The target is integration host factor from Actinomycetota.

Target sequence: MSTPSLTELRDDIARLCDDVSSGRVAIQAVFDAVDDESAPLCNNYVYVVKLIERLPNVGKVKARRILSDMSLTERSHLSDLTPEQRSLIIEQVTRS

Starting nanobody, numbered sequentially rather than by an antibody scheme: EVQLVESGGGLVQAGESLRLSCAASGSTFDIYMMGWYRQPPGKQREGVAAIISSGSTNYAESVKGRFAISKANAKNTVYLQMNSLRPEDTAVYYCKVLSGGNTYWGQGTQVTVSS

Here is the predicted structure of the unmutated complex.
Amino acid sequence: MSTPSLTELRDDIARLCDDVSSGRVAIQAVFDAVDDESAPLCNNYVYVVKLIERLPNVGKVKARRILSDMSLTERSHLSDLTPEQRSLIIEQVTRS
Amino acid sequence: EVQLVESGGGLVQAGESLRLSCAASGSTFDIYMMGWYRQPPGKQREGVAAIISSGSTNYAESVKGRFAISKANAKNTVYLQMNSLRPEDTAVYYCKVLSGGNTYWGQGTQVTVSS
């Protein structure tokens, strides 16, 4: 496992958020990678709220409501989620 | 749906090199993560190297410094350059791709390293 610099880590998080918000990368693929043994280290640092709040059908208020309903906060990291929590979030943020 | 084409495996002697490639086609999303996994004889499949859309890479400790993963974004192709091969690198190597909410696996390619 490599250890990225703080600058590399911040850049990775920013690119991830941009890719997800633009639709270039499906949020499902990002969540599926969380349990992968080769998962990127940035998953330990990216806030779930920042991944989902920029989605068109979500926004800042709904993003925080989704997390609070699961007793999570806006400081919860992607890697902190249980598989069940990840599935529920995906259902809430993707179109039926 | 994503189709994967793997190539580059074979039989080599210890100390030699091989380059694996895996081309993905058919995805309507940019691919988030591509990686190489291997299953040694009689053992469970284990991660070898992965690269994500940002260009960040992860390597298993046992291959750091010897293997290099890279990608060609225009071709949706991932490469694994395997240098200084050892008999313990003998395994079936699988390509894995995460795209569009799905996981795709290649059929696997045999790499055999004789002493």

All structures and binding effects here are computed predictions, not measurements.

## Round 1

Q: The binder's CDR1 Tyr32 rests against target Leu16, Val25, Ala29, Val30 and Ala33. How would p.Tyr32Met change engagement?

A: It weakens predicted engagement, and no reliable pose emerges. A flexible methionine probably covers this hydrophobic patch less well than a broad ring.

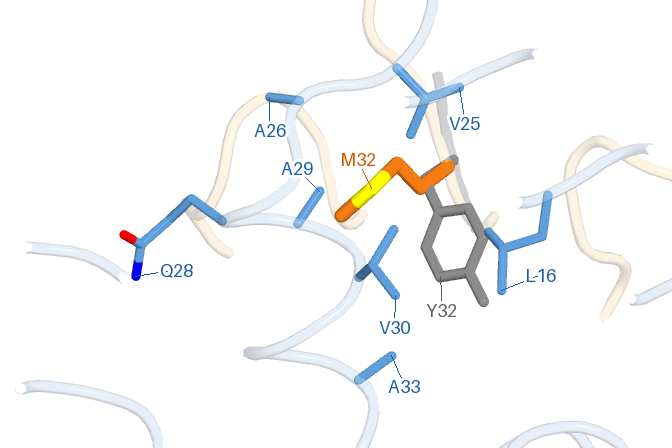
p.Tyr32Met overlaid on the parent's pose near target Leu16, Val25 and Val30, with the old side chain gray, the new orange and target residues blue. Here and below, any dashes link polar atoms that lie close in one sampled model; the text counts only contacts that most of the models share.

## Round 2

Q: In CDR2, binder Ser53 hydrogen-bonds to target Asp19. Is p.Ser53Gly likely to strengthen binding?

A: No, the prediction is weaker binding, with an uncertain pose. Glycine lacks the hydroxyl and may loosen the loop.

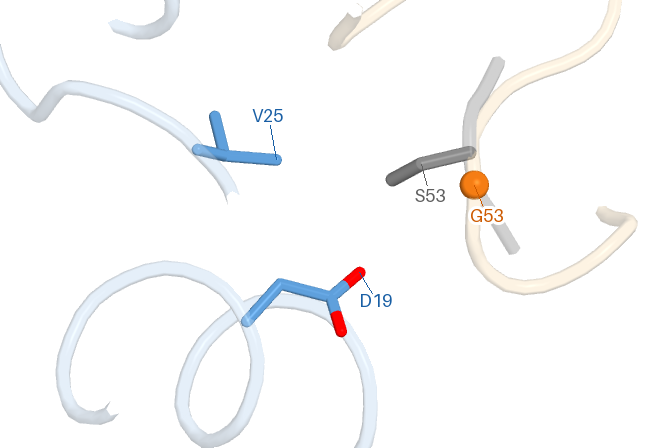
p.Ser53Gly beside target Asp19 and Val25.

## Round 3

Q: The binder's CDR3 Gly101 grazes target Ala26, Gln28, Ala29 and Asp32. Is p.Gly101Asp positive, negative or null for affinity?

A: Null, as modelled, so the parent stays. The aspartate only brushes target Gln28, apparently finding no useful partner.

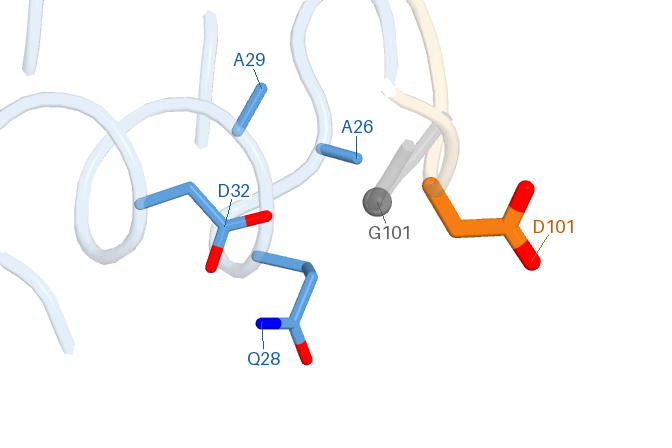
p.Gly101Asp near target Gln28, Ala29 and Asp32.

## Round 4

Q: Binder Tyr59, in CDR2, makes a backbone-to-backbone hydrogen bond with target Met1. How would you characterise p.Tyr59Asp?

A: Highly favourable: predicted binding improves greatly, and this becomes the parent. Asp59 hardly reaches Met1, so its own contacts do not explain the gain. Elsewhere, binder Tyr32 gains a hydrogen bond to target Asn43, while binder Met33 and Ala50 settle against target Ala39 and Ser38 respectively. Some other contacts lapse, and the benefit may be indirect.

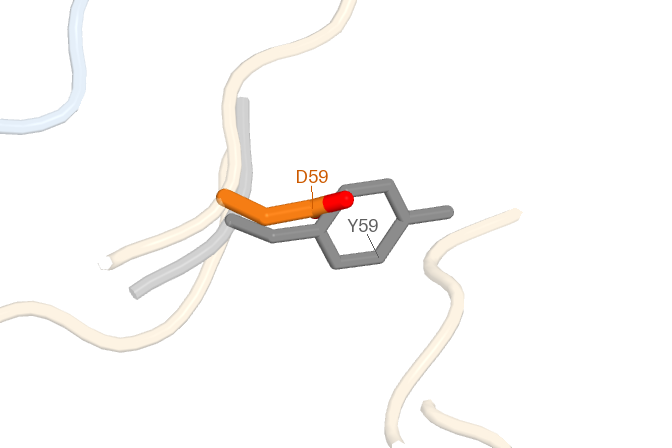
p.Tyr59Asp, with no target residue near enough to draw.

## Round 5

Q: Binder Asn58, in CDR2, hydrogen-bonds to the target's Ser38 backbone and lies against Ser38 and Pro40. Would p.Asn58Gly make binding worse or better?

A: Far worse, by prediction, so Asn58 stays. Glycine only skims target Ser38 and Ala39, and binder Tyr32 loses its bond to target Asn43. The amide probably anchors the binder to this target loop.

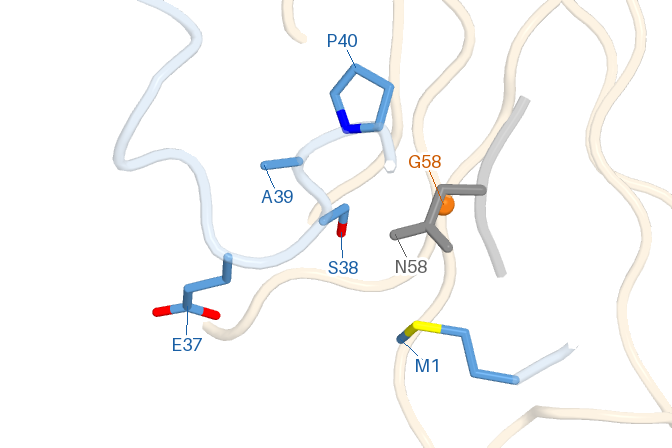
p.Asn58Gly beside target Ser38, Ala39 and Pro40.

## Round 6

Q: Binder Thr57 (CDR2) grazes target Pro40, and binder Gly100 (CDR3) shares a backbone hydrogen bond with target Ala29. How would p.Thr57Tyr + p.Gly100Ala change engagement?

A: The pair greatly strengthens predicted engagement, and both swaps enter the parent. Tyr57 hydrogen-bonds to the target's Met1 backbone, and Ala100 nestles against target Gln28 and Ala29. Binder Asn58 moves its bond to the target's Ala39 backbone. Either new side chain could help, and this round cannot separate them.

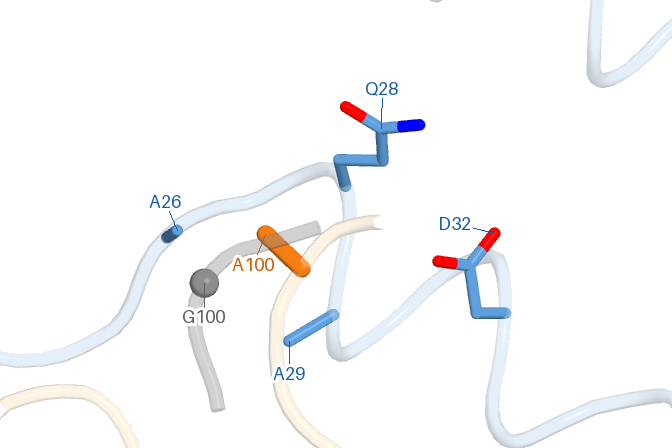
p.Gly100Ala beside target Gln28 and Ala29.

## Round 7

Q: With binder Asn58 now bonded to the backbone of target Ala39, is p.Asn58Tyr likely to strengthen binding?

A: No, it is predicted to weaken binding sharply, and no convincing pose is found. Since glycine also fares badly, the site seems to need a compact polar side chain.

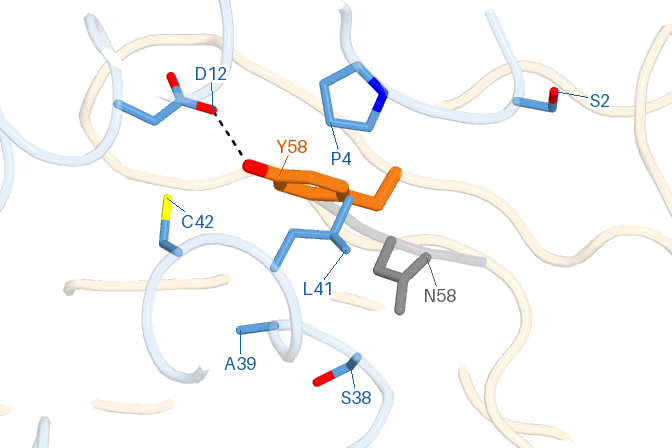
p.Asn58Tyr near target Ser38, Ala39 and Leu41.

## Round 8

Q: The binder's CDR1 Met33 presses against target Ala33, Asp36 and Ala39. Is p.Met33Gln positive, negative or null for affinity?

A: Negative, the prediction says, so Met33 stays. The pose shifts, Gln33 meets target Pro40, and binder Tyr32 leaves target Ala29, Val30 and Ala33. Glutamine has similar reach but is probably too polar to sit between alanines.

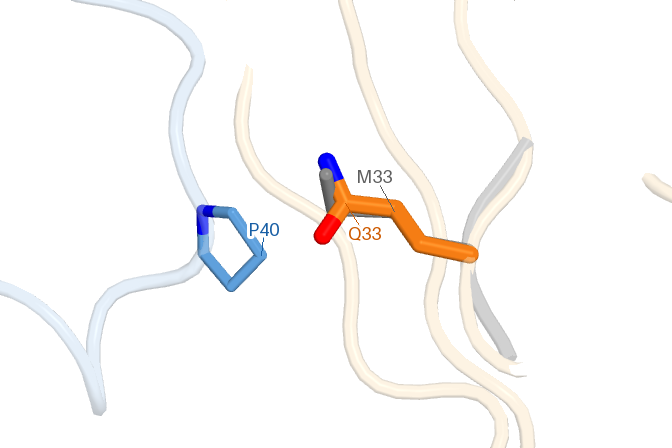
p.Met33Gln near target Pro40, with the parent laid onto the new pose.

## Round 9

Q: Take binder Met33 again, against target Ala33, Asp36 and Ala39. How would you characterise p.Met33Ala?

A: Very unfavourable: predicted binding suffers badly, with no dependable pose. Alanine is nonpolar but short, so both swaps together suggest a need for length as well as hydrophobicity.

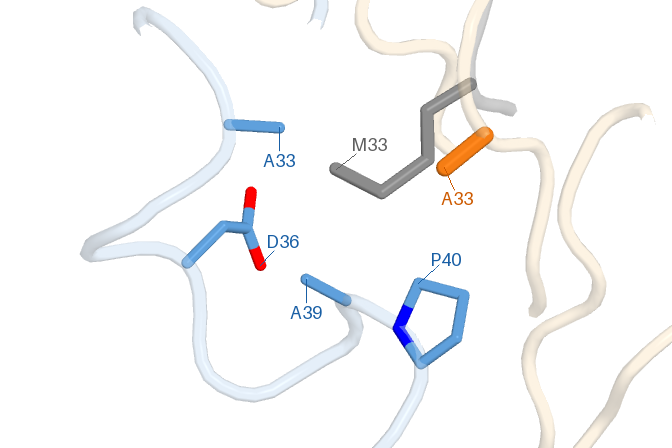
p.Met33Ala near target Ala33, Asp36 and Ala39.

## Round 10

Q: Binder Ser53 now just brushes target Val25, and binder Ser99 (CDR3) grazes target Ala29 and Asp32. Would p.Ser53Met + p.Ser99Asp make binding worse or better?

A: Worse, as computed, and neither is kept. Met53 leans on target Val25, while Asp99 finds no lasting contact. The binder's framework loses contacts with target Asp36, Glu37 and Ser38. Methionine might tilt the binder, or target Asp32 might repel the aspartate, but neither swap can be singled out.

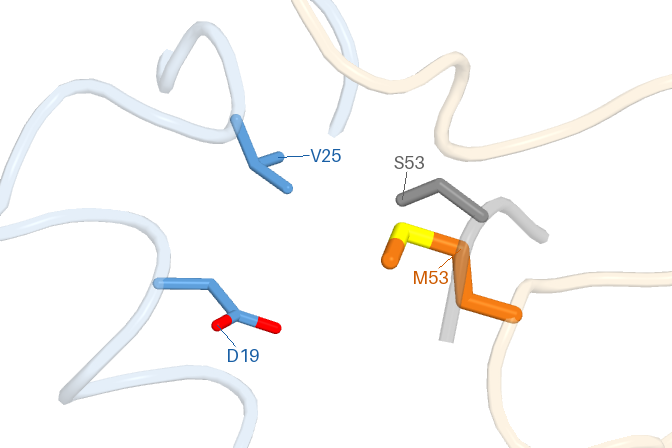
p.Ser53Met beside target Asp19 and Val25.

## Round 11

Q: The binder's CDR3 Lys96 forms a salt bridge with target Asp36. How would p.Lys96Tyr change engagement?

A: It severely weakens predicted engagement, leaving the pose unresolved. A neutral, bulky tyrosine cannot pair charges with the aspartate, which is the likely cause.

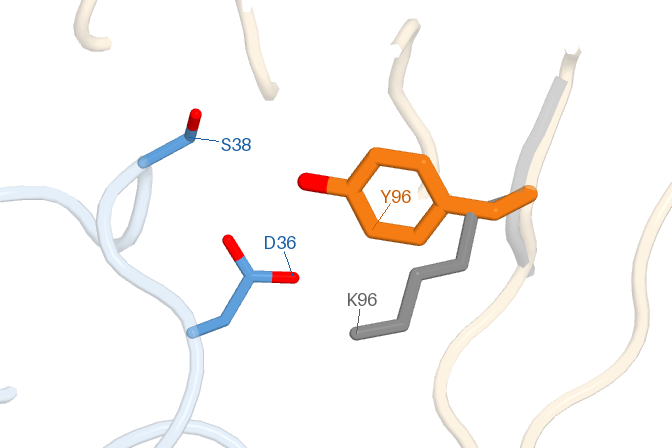
p.Lys96Tyr overlaid on the parent's pose near target Asp36 and Ser38.

## Round 12

Q: In CDR2, binder Ala50 touches target Ser38, while binder Ser56 hydrogen-bonds to target Asp12 and rests on Pro40. Is p.Ala50Leu + p.Ser56Phe likely to strengthen binding?

A: No, much weaker binding is predicted, with no trustworthy pose. Both swaps add bulk and phenylalanine removes a hydroxyl, so crowding, the lost bond or both could be responsible.

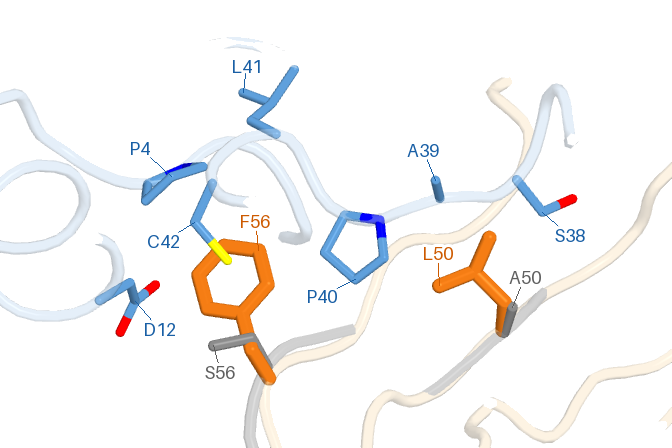
p.Ala50Leu + p.Ser56Phe overlaid on the parent's pose near target Asp12, Ser38 and Pro40.

## Round 13

Q: Binder Tyr57 hydrogen-bonds to the backbone of target Met1. Is p.Tyr57Ile positive, negative or null for affinity?

A: Null, by prediction, so the parent stands. Isoleucine merely skims target Ser2 and Pro40, and binder Asn58 returns its bond to the target's Ser38 backbone. The link to Met1 looks dispensable.

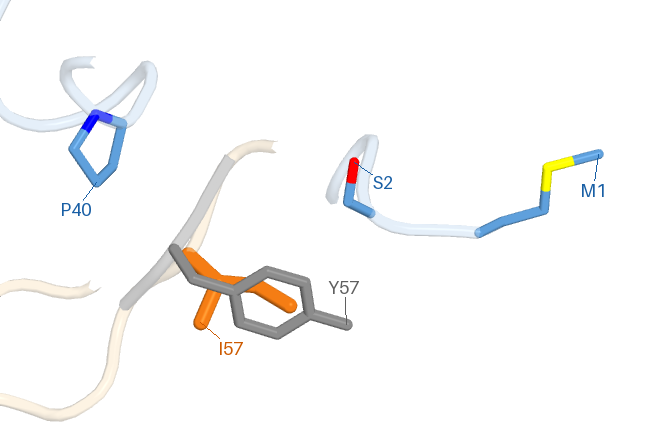
p.Tyr57Ile near target Met1, Ser2 and Pro40.

## Round 14

Q: Consider binder Tyr57 and its bond to target Met1 once more. How would you characterise the reversion p.Tyr57Thr?

A: Neutral: predicted binding is essentially unaltered, and Tyr57 stays. Threonine grazes target Pro40, while binder Asn58 regains contacts with target Ser38 and Pro40. Because this variant keeps Ala100, the gain in round 6 probably comes mainly from p.Gly100Ala.

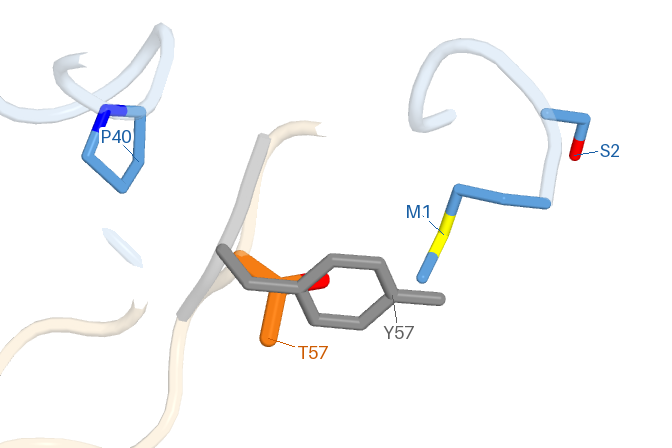
p.Tyr57Thr near target Met1, Ser2 and Pro40.

## Round 15

Q: Binder Ala100 sits against target Gln28 and Ala29. Would p.Ala100Val make binding worse or better?

A: Worse, in the prediction, so alanine remains. Valine keeps target Gln28 but loses Ala29, and binder Tyr37 parts from target Ser38. One methyl group seems to fit this helix face better than either none or a branched chain.

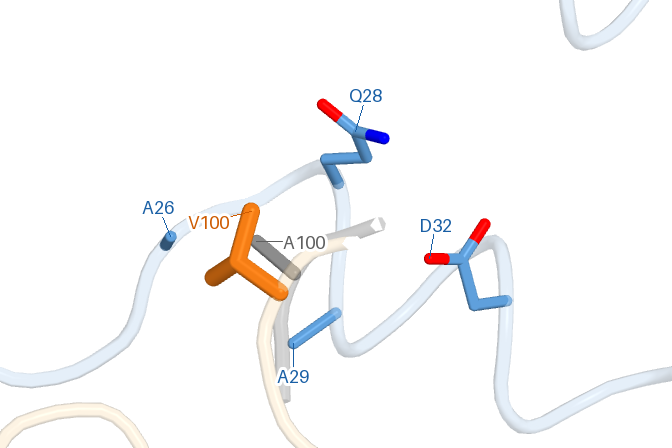
p.Ala100Val beside target Gln28 and Ala29.

## Round 16

Q: Binder Ala50 lies against target Ser38. How would p.Ala50Met change engagement?

A: It greatly weakens predicted engagement, and the parent is retained. Methionine still touches Ser38, but binder Tyr32, Met33 and Tyr37 lose contacts with target Asn43, Ala39 and Ser38 respectively. The longer chain probably props the surfaces apart, as leucine may in round 12.

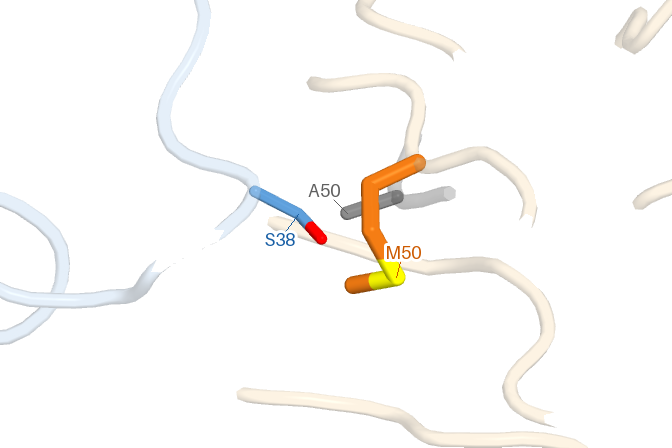
p.Ala50Met beside target Ser38.

## What the target wants

The best design carries p.Thr57Tyr + p.Tyr59Asp + p.Gly100Ala and is predicted to bind far better than the start, with a confidently modelled interface.

Final sequence: EVQLVESGGGLVQAGESLRLSCAASGSTFDIYMMGWYRQPPGKQREGVAAIISSGSYNDAESVKGRFAISKANAKNTVYLQMNSLRPEDTAVYYCKVLSAGNTYWGQGTQVTVSS

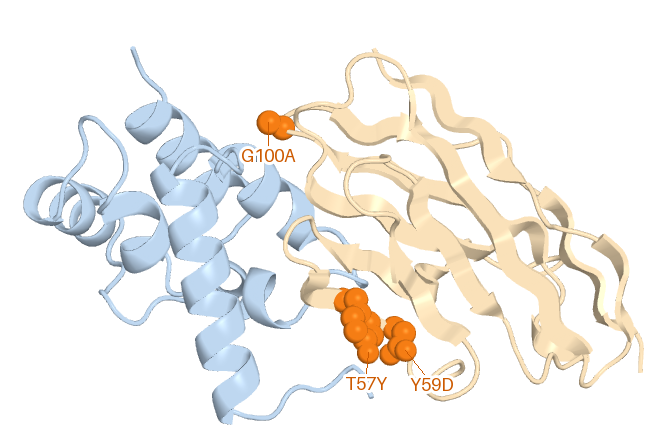
The final complex, with the target pale blue, the binder pale orange and the changed side chains as orange spheres.

The predictions favour a binder with aromatic Tyr32 on the target's hydrophobic patch around Leu16, Val25 and Val30, and long, nonpolar Met33 between target Ala33 and Ala39. Target Asp36 calls for a positive partner, binder Lys96, and also takes a hydrogen bond from binder Tyr37. The target's backbone at Ser38 and Ala39 suits the compact amide of binder Asn58.

Elsewhere on the binder, they favour alanine at 50 and 100, and aspartate at 59, which hydrogen-bonds to target Ser2 in the final model. Serine is the cautious choice at 53 and 56, while 57 and 101 tolerate the swaps tried. The predictions argue against adding bulk at 50, 58 or 100, stripping the side chain from 53 or 58, making 33 short or polar, and giving up the ring at 32 or the charge at 96.